# Sequence changes in a minibinder against a Rap1a domain protein

The target was the Rap1a immunity protein domain-containing protein from Sphingomonadaceae.

Target sequence: MMFRTALPLATVAALGLAAAPASAGFYSGEQLLEICTAKRSTPDYLEKTYECVAYITGAVDAFNTTREVNKLKSCIPGKVTVGQLREVTVDYLLANAKERDGSASTLVFAATRKAWPCPKGKAKSRR

Starting binder sequence: DELSYEESLKLLLSDDEKSLKKFEKLMIKKAGYSEEDAKDFIREAKKAKKTGDPKLIKKVMKEFHLFMIMYPGKEGRKLLQ

Folding the sequences together gives this model.
Amino acid sequence: MMFRTALPLATVAALGLAAAPASAGFYSGEQLLEICTAKRSTPDYLEKTYECVAYITGAVDAFNTTREVNKLKSCIPGKVTVGQLREVTVDYLLANAKERDGSASTLVFAATRKAWPCPKGKAKSRR
Amino acid sequence: DELSYEESLKLLLSDDEKSLKKFEKLMIKKAGYSEEDAKDFIREAKKAKKTGDPKLIKKVMKEFHLFMIMYPGKEGRKLLQ
Repeated sequence: MMFRTALPLATVAALGLAAAPASAGFYSGEQLLEICTAKRSTPDYLEKTYECVAYITGAVDAFNTTREVNKLKSCIPGKVTVGQLREVTVDYLLANAKERDGSASTLVFAATRKAWPCPKGKAKSRR
Repeated sequence: DELSYEESLKLLLSDDEKSLKKFEKLMIKKAGYSEEDAKDFIREAKKAKKTGDPKLIKKVMKEFHLFMIMYPGKEGRKLLQ
């Protein structure tokens, strides 16, 4: 008389196949930091700095659009300039080296939330 | 104070040190320039004006346009509220 139990070792061997988190963007934090900190003495300074500010403003616009669709406000003050967005993003990237392998857009979001926190009970849009 | 493109350009092109210092302060406070980079840019702009070198003028004007993107003033891009 024979009965067989499935061995859990086959499921344990499958643990080595746990999916790594997918990259969520075309830019890593490290790539963004590089283009946002080009020195004025380099031949590519203007091109890299234009790329930096275009990326950051695009990410902020996309993030704010998503919040508006969900009836949430930006929490970024209206007087904030693109230069200030670059500054807080670079400061965040420098302070958080272990997160630079992640998506640049996630790190731009984190940087703006650190600089301008949304109060939990007051994040909702006031239309 | 928010300045127009032309008002900002007039500060940069001024022979008056007060106007150049005002522009330098805008670069640092509103566009995220370091003090060193702002001073270097002002020096390059003065050289471009003094020499009339077309390549240096083009370089300075490209960077001035970048400054206007980062400090949009009256005409530039701002967050929508």

All structures and effects were computed rather than measured, each effect coming from a comparison of predicted interfaces.

## Binder helix 4 and the loop beyond it

The first variant changed binder Met70 to Tyr. This loop methionine rested against target Val53 and Gly83, and its backbone hydrogen-bonded to that of target Val82 and Gly83. Predicted affinity was essentially unchanged, so the starting sequence remained the working design. Tyrosine lost the backbone bonds but covered target Thr49, Val53, Val82, Gly83 and Arg86, and the broader contact may have offset the loss.

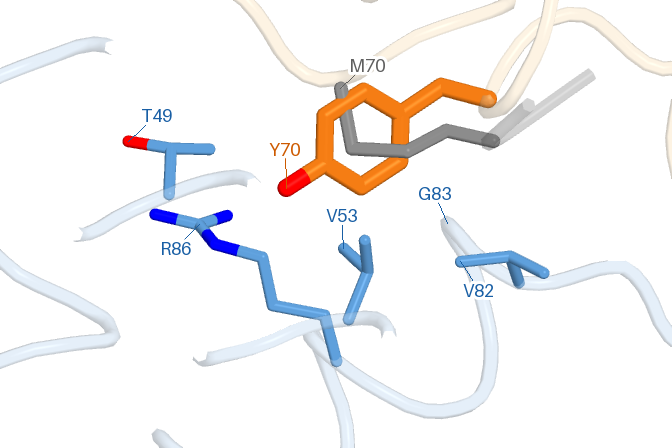
Binder Met70 (gray) to Tyr (orange), with target Thr49, Val53, Val82, Gly83 and Arg86 in blue. These views use one predicted model apiece and draw its polar contacts as dashes; the text goes by what most predictions agree on, which may be fewer bonds.

In helix 4, the next change was binder Lys62 to Glu. The lysine lay against target Leu46 and made a backbone hydrogen bond to target Tyr50. The change was expected to enhance affinity and was kept. Glutamate only grazed those residues, but binder Leu66 gained contact with target Tyr45 and Leu46, and binder Met70 with target Arg86, while binder Ile69 eased away from target Tyr50. The benefit may have come from how these neighbors settled.

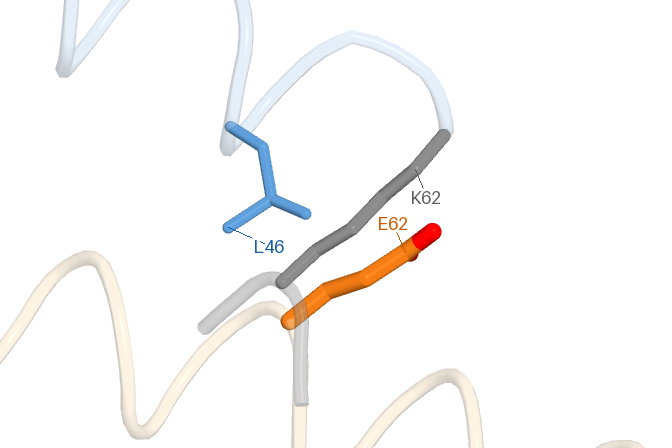
Binder Lys62 to Glu, beside target Leu46.

Binder Glu44 to Asp was then combined with Ile69 to Val. Glu44, in helix 3, formed a salt bridge with target Arg40, while the loop isoleucine only brushed target Tyr50, Val53 and Val82. The pair was expected to help and entered the working design. Aspartate preserved the salt bridge, and valine settled against target Tyr50, possibly because its smaller side chain fitted more easily.

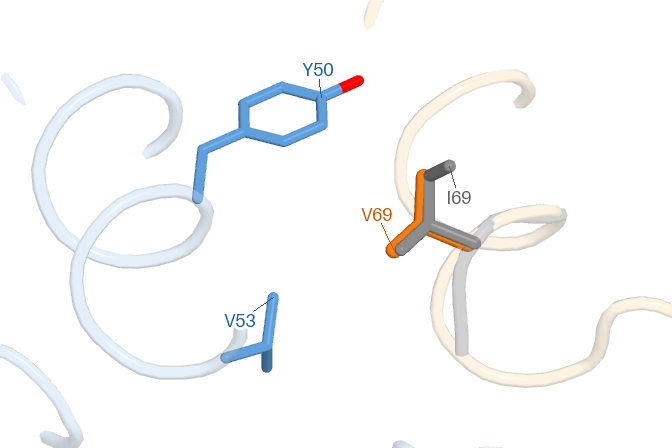
Binder Ile69 to Val, with target Tyr50 and Val53.

Another variant paired binder Asp40 to Gly with Met70 to Ile. The aspartate had marginal contact with target Arg40; the methionine, besides its backbone bonds, leaned on target Val53, Gly83 and Arg86. These changes were expected to reduce affinity and were dropped. Isoleucine made only glancing contacts, without the backbone bonds, and binder Lys29 and Lys30 lost hydrogen bonds to target Gln84 and Thr81. A side chain branched near the backbone may fit poorly here, although glycine could also have loosened helix 3.

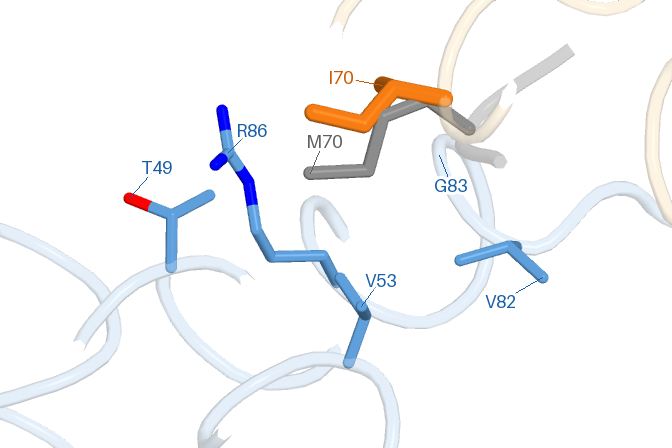
Binder Met70 to Ile, among target Thr49, Val53, Val82, Gly83 and Arg86.

Binder Val69 to Pro replaced a loop residue that sat against target Tyr50. It was expected to hurt substantially and was not retained. The binder shifted, and proline formed a backbone hydrogen bond with target Val82. However, binder Leu66 lost its contacts with target Tyr45 and Leu46 and its hydrogen bond to Tyr50, and binder Lys59 bonded to the backbone of target Arg40, bringing like charges together. The costs apparently outweighed the new bonds.

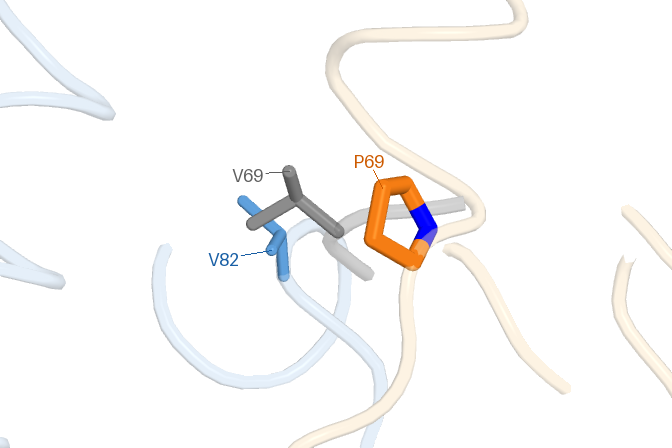
Binder Val69 to Pro near target Val82, with the old binder laid onto the new pose.

Binder Asp37 to Glu was tested alongside Met70 to Ile. Asp37, in helix 3, touched target Arg40, and Met70 occupied the patch around target Val53 and Gly83. A large reduction in affinity was expected, and the variant was set aside. Glutamate still touched target Arg40, but isoleucine again sat loosely and the bonds from binder Lys29 and Lys30 disappeared. The repeated pattern implicated isoleucine, though it was never tested alone.

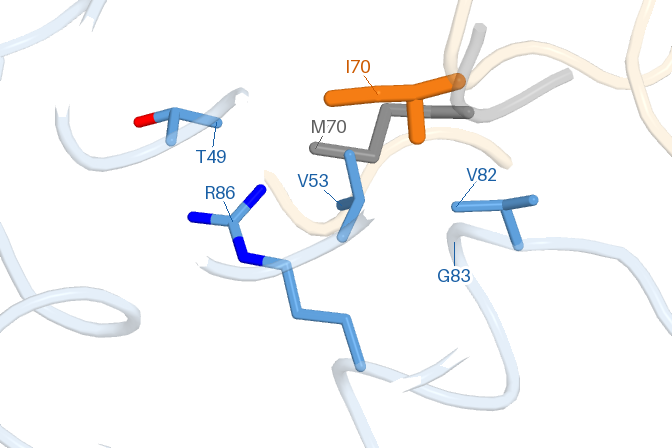
Binder Met70 to Ile, facing target Thr49, Val53, Val82, Gly83 and Arg86.

Binder Asp44 to Glu reversed an earlier change at the salt bridge with target Arg40. It was expected neither to help nor to hurt appreciably, so Asp44 stayed. The bridge persisted, indicating that either acid served and that the earlier paired gain probably came from Val69.

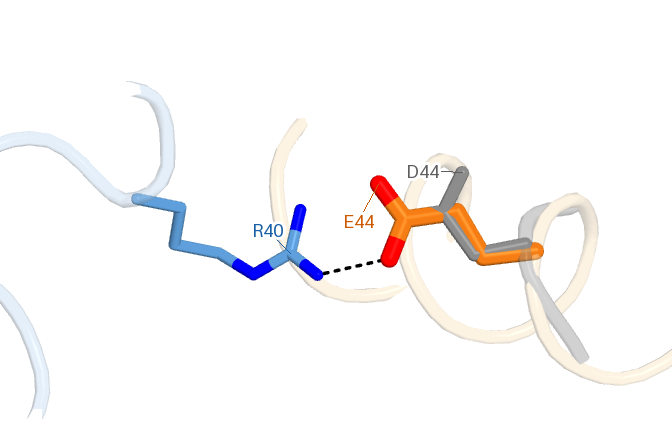
Binder Asp44 to Glu, opposite target Arg40.

## The surface around target Thr81 and Val82

Binder Met68 to Phe was introduced together with Val69 to Pro. Met68, at the end of helix 4, had no consistent target contact, while Val69 lay against target Tyr50. The combination was expected to enhance affinity and became the working design.

The binder shifted, and its Pro69 made a backbone hydrogen bond with target Val82. Binder Phe67 now filled the patch formerly held by Met70, and binder Asp40, Phe41 and Lys59 engaged target Arg40, although binder Leu66 lost the same contacts as with proline alone. Phe68 was the only difference from that variant, yet it merely skimmed target Thr81. It may have acted indirectly, by supporting the new arrangement.

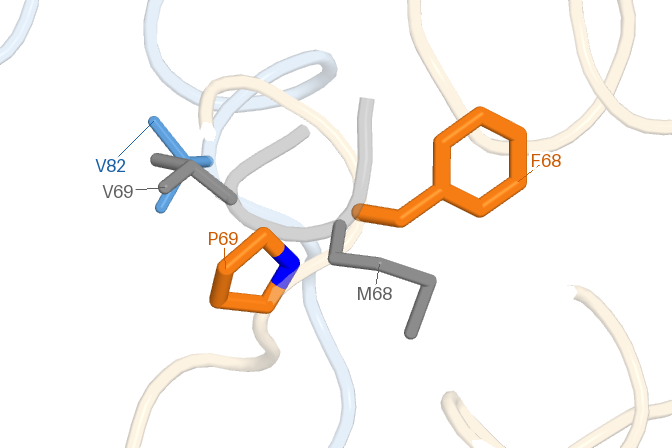
Binder Val69 to Pro and Met68 to Phe near target Val82, with the old binder laid onto the new pose.

The following variant changed binder Ala31 to Gly and Pro69 to Phe, both in loops. Alanine lightly touched target Thr81, Gly83 and Gln84, and proline bonded to the backbone of target Val82. The changes were expected to reduce affinity sharply and were discarded. Phenylalanine contacted target Tyr50, Val53 and Val82, and the glycine backbone bonded to target Arg86, but the pose moved and binder Asp40 and Lys59 lost their bonds to target Arg40. Added flexibility in either loop may have been responsible.

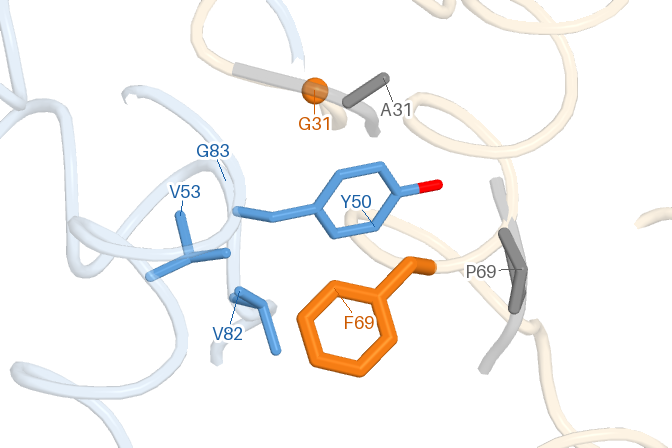
Binder Pro69 to Phe and Ala31 to Gly near target Tyr50, Val53, Val82 and Gly83, with the old binder laid onto the new pose.

Binder Tyr33 to Phe accompanied Phe67 to Trp. The loop tyrosine grazed target Tyr45; Phe67 nestled among target Thr49, Val53, Gly83 and Arg86, with backbone bonds to Val82 and Gly83. This pair was expected to hurt greatly and was left out. In a shifted pose, tryptophan had left the patch and only brushed target Tyr45. Its larger ring was plausibly too bulky, though the hydroxyl lost at binder position 33 could have contributed.

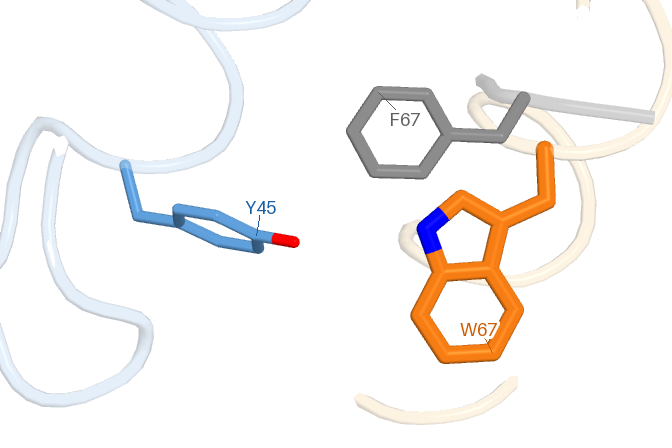
Binder Phe67 to Trp near target Tyr45, with the old binder laid onto the new pose.

## Contacts with target Arg40 and Gln84

Binder Glu63 to Pro altered a helix 4 residue that formed a salt bridge with target Arg40 and a hydrogen bond with target Tyr45. The change was expected to reduce affinity severely and was rejected. The binder could no longer be placed reliably on the target. Proline lacks both the carboxylate and a backbone NH, so it probably removed these bonds and disturbed the helix.

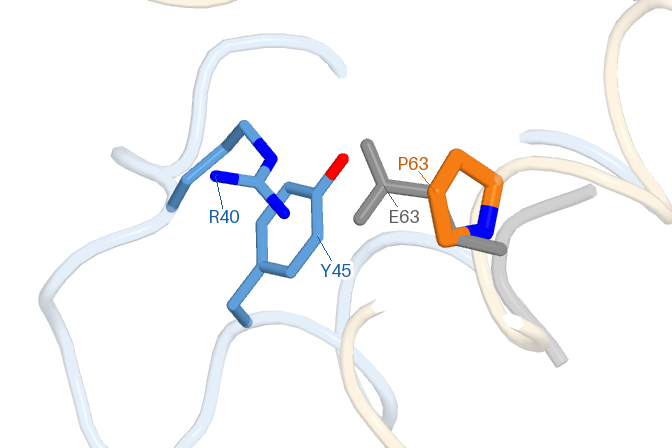
Binder Glu63 to Pro, laid onto the earlier pose beside target Arg40 and Tyr45.

Binder Lys30 to Asn and Arg77 to Asn came next. Lys30, in helix 2, made a backbone hydrogen bond to target Thr81; Arg77, in helix 5, had no lasting target contact. Together they were expected to hurt, and neither was kept. Asn30 preserved the bond, but binder Asp40 lost its salt bridge with target Arg40. Contacts at the changed positions did not explain the result.

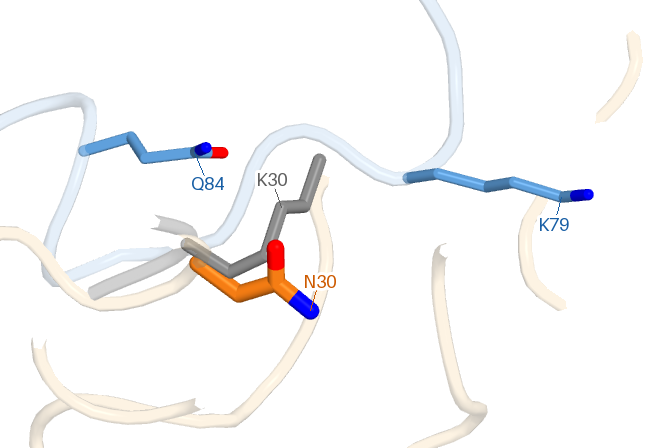
Binder Lys30 to Asn, with target Lys79 and Gln84.

Binder Ala31 to Gly was combined with Phe68 to Met. Both original residues skimmed target Thr81, and the alanine also approached target Gly83 and Gln84. Affinity was expected to be much reduced, so the working design stood. Those light contacts persisted, and binder Arg77 even gained a salt bridge with target Glu68, so the contacts offered little explanation. Met68 beside Pro69 had fared poorly before, but an effect of glycine could not be excluded.

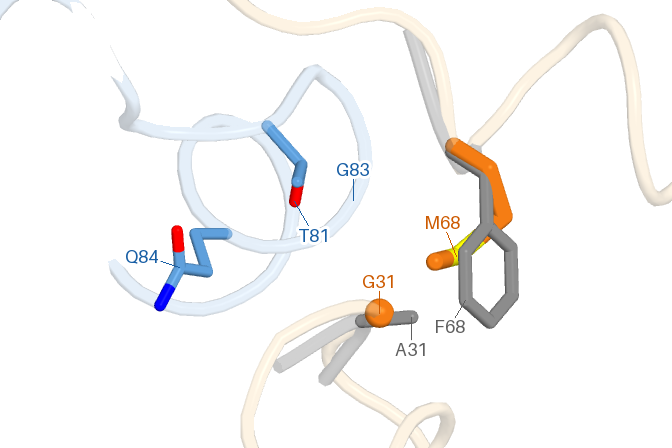
Binder Ala31 to Gly and Phe68 to Met, with target Thr81, Gly83 and Gln84.

Binder Lys29 to Tyr was paired with Arg77 to Thr. The helix 2 lysine just reached target Gln84, and the arginine had no regular partner on the target. The variant was expected to hurt severely and was dropped. No dependable pose emerged, which the sparse original contacts did not explain. Both changes removed positive charge and might have affected the binder's own helices.

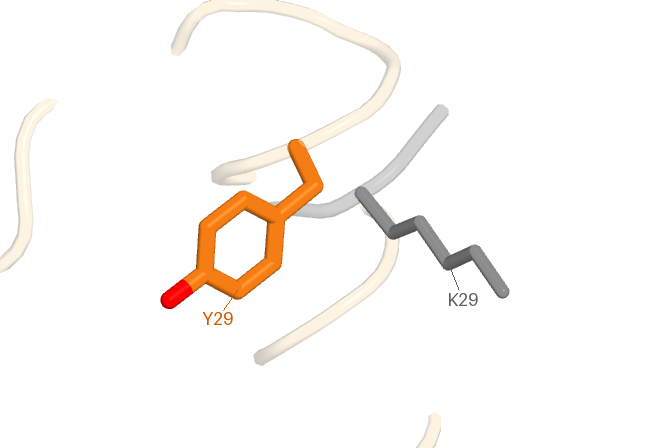
Binder Lys29 to Tyr, with no target residue close enough to draw.

## Binder helix 3 and its neighbors

Binder Asp44 to Trp and Glu63 to Ser each replaced an acid that formed a salt bridge with target Arg40. They were expected to reduce affinity greatly and were not adopted. The binder's position became uncertain. Loss of negative charge around the arginine was a likely cause, perhaps compounded by the bulk of tryptophan.

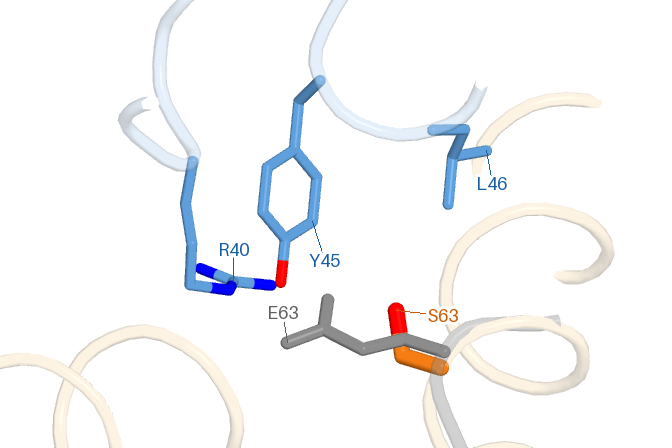
Binder Glu63 to Ser, laid onto the earlier pose near target Arg40, Tyr45 and Leu46.

A further variant changed binder Phe41 to Glu and Lys59 to Ala. Phe41 lay against target Arg40; Lys59, in helix 4, bonded to that arginine's backbone and touched target Leu46. The pair was expected to hurt considerably and was discarded. Glutamate made a new salt bridge with target Arg40, but binder Asp40 lost its own, alanine scarcely reached target Leu46, and binder Glu62 lost a hydrogen bond to target Tyr50. Better charge matching apparently could not replace the lost packing and bonds.

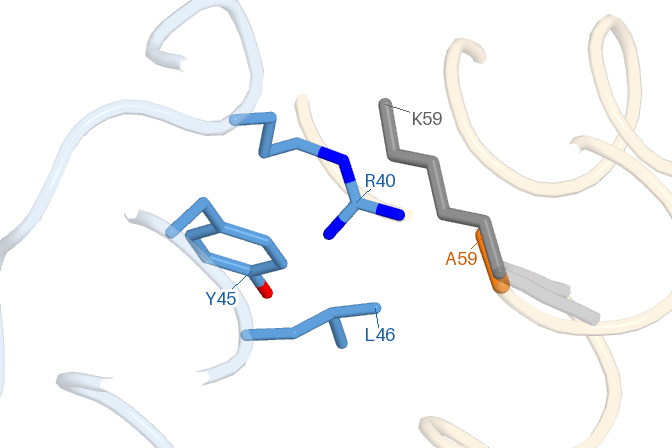
Binder Lys59 to Ala, with target Arg40, Tyr45 and Leu46.

Binder Asp37 to Tyr was tested with Phe67 to Thr. The aspartate touched target Arg40, and the phenylalanine covered target Thr49, Val53, Gly83 and Arg86. A steep reduction in affinity was expected, and the working design was retained. Threonine kept the backbone bonds but rested only against target Gly83, while tyrosine engaged target Arg86. Binder Asp40 and Phe41 also lost their hold on target Arg40, suggesting that both regions had weakened.

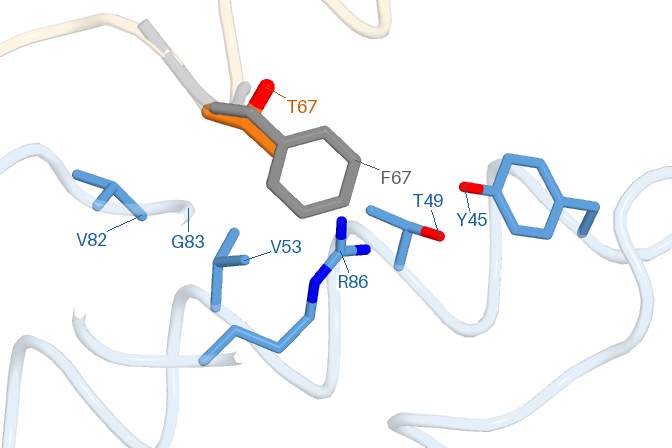
Binder Phe67 to Thr, among target Tyr45, Thr49, Val53, Val82, Gly83 and Arg86.

Binder Glu2 to Met was joined by Asp37 to Asn. Glu2, near the N terminus, brushed target Lys79, and Asp37 rested against target Arg40. These changes were expected to hurt substantially and were not carried forward. The binder shifted, with methionine meeting target Thr81 and Gln84 and asparagine bonding to the backbone of target Ala38 and Arg40. Binder Lys30 and Lys59 lost their bonds to target Thr81 and Arg40, so the new contacts may have displaced a better arrangement.

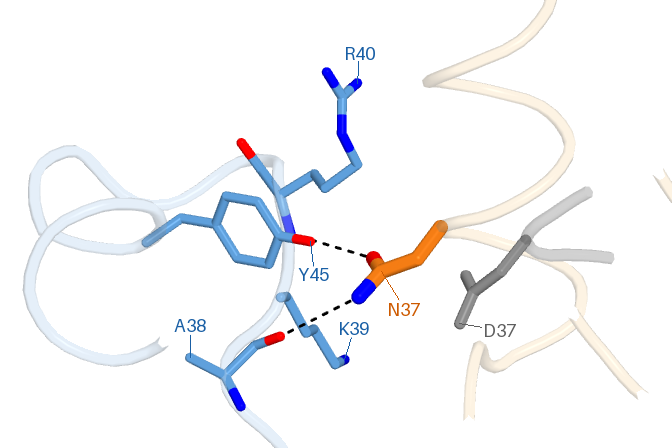
Binder Asp37 to Asn, with target Ala38, Lys39, Arg40 and Tyr45.

## The interface as a whole

The best design carried the binder changes Glu44 to Asp, Lys62 to Glu, Met68 to Phe and Ile69 to Pro. Together they were expected to enhance affinity greatly over the start, and the interface was predicted with confidence.

Final binder sequence: DELSYEESLKLLLSDDEKSLKKFEKLMIKKAGYSEEDAKDFIRDAKKAKKTGDPKLIKKVMEEFHLFFPMYPGKEGRKLLQ

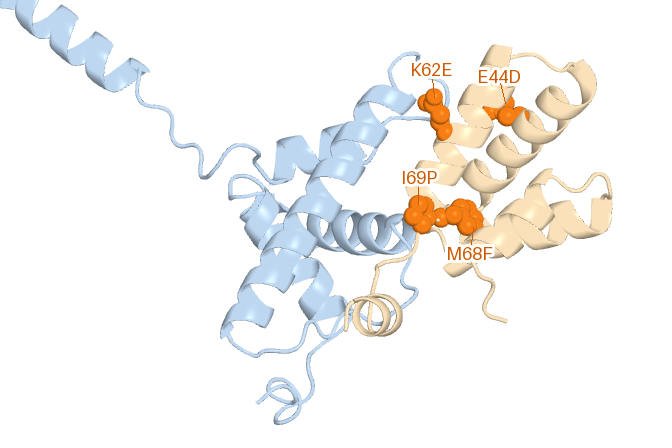
The final complex, with the target pale blue, the binder pale orange and side chains differing from the start as orange spheres.

The predictions favored a binder that surrounded target Arg40 with both charge and packing: acids at binder positions 40, 44 and 63, supported by Asp37, Phe41 and Lys59. Either acid served at 44 when compared. Nearby, glutamate was preferred to lysine at binder position 62 and ultimately hydrogen-bonded to target Tyr50, while binder Leu66 covered target Thr49, Tyr50 and Val53.

At the patch around target Val53 and Gly83, the predictions favored a sizeable hydrophobic side chain, finally binder Phe67, with backbone bonds to target Val82 and Gly83. Binder Pro69 was favored only alongside Phe68. In that arrangement, binder Met70 lay against target Lys79, and binder Tyr71 contacted target Val60 and Ile76 and hydrogen-bonded to target Asn64, Ser74 and Val80.

The predictions disfavored proline at binder position 63. They also disfavored variants that stripped partners from target Arg40, put isoleucine, threonine or tryptophan at the position filling the patch, or altered binder residues 29 to 31, although that evidence came from paired changes. New contacts were not enough when they came at the expense of the cluster around target Arg40.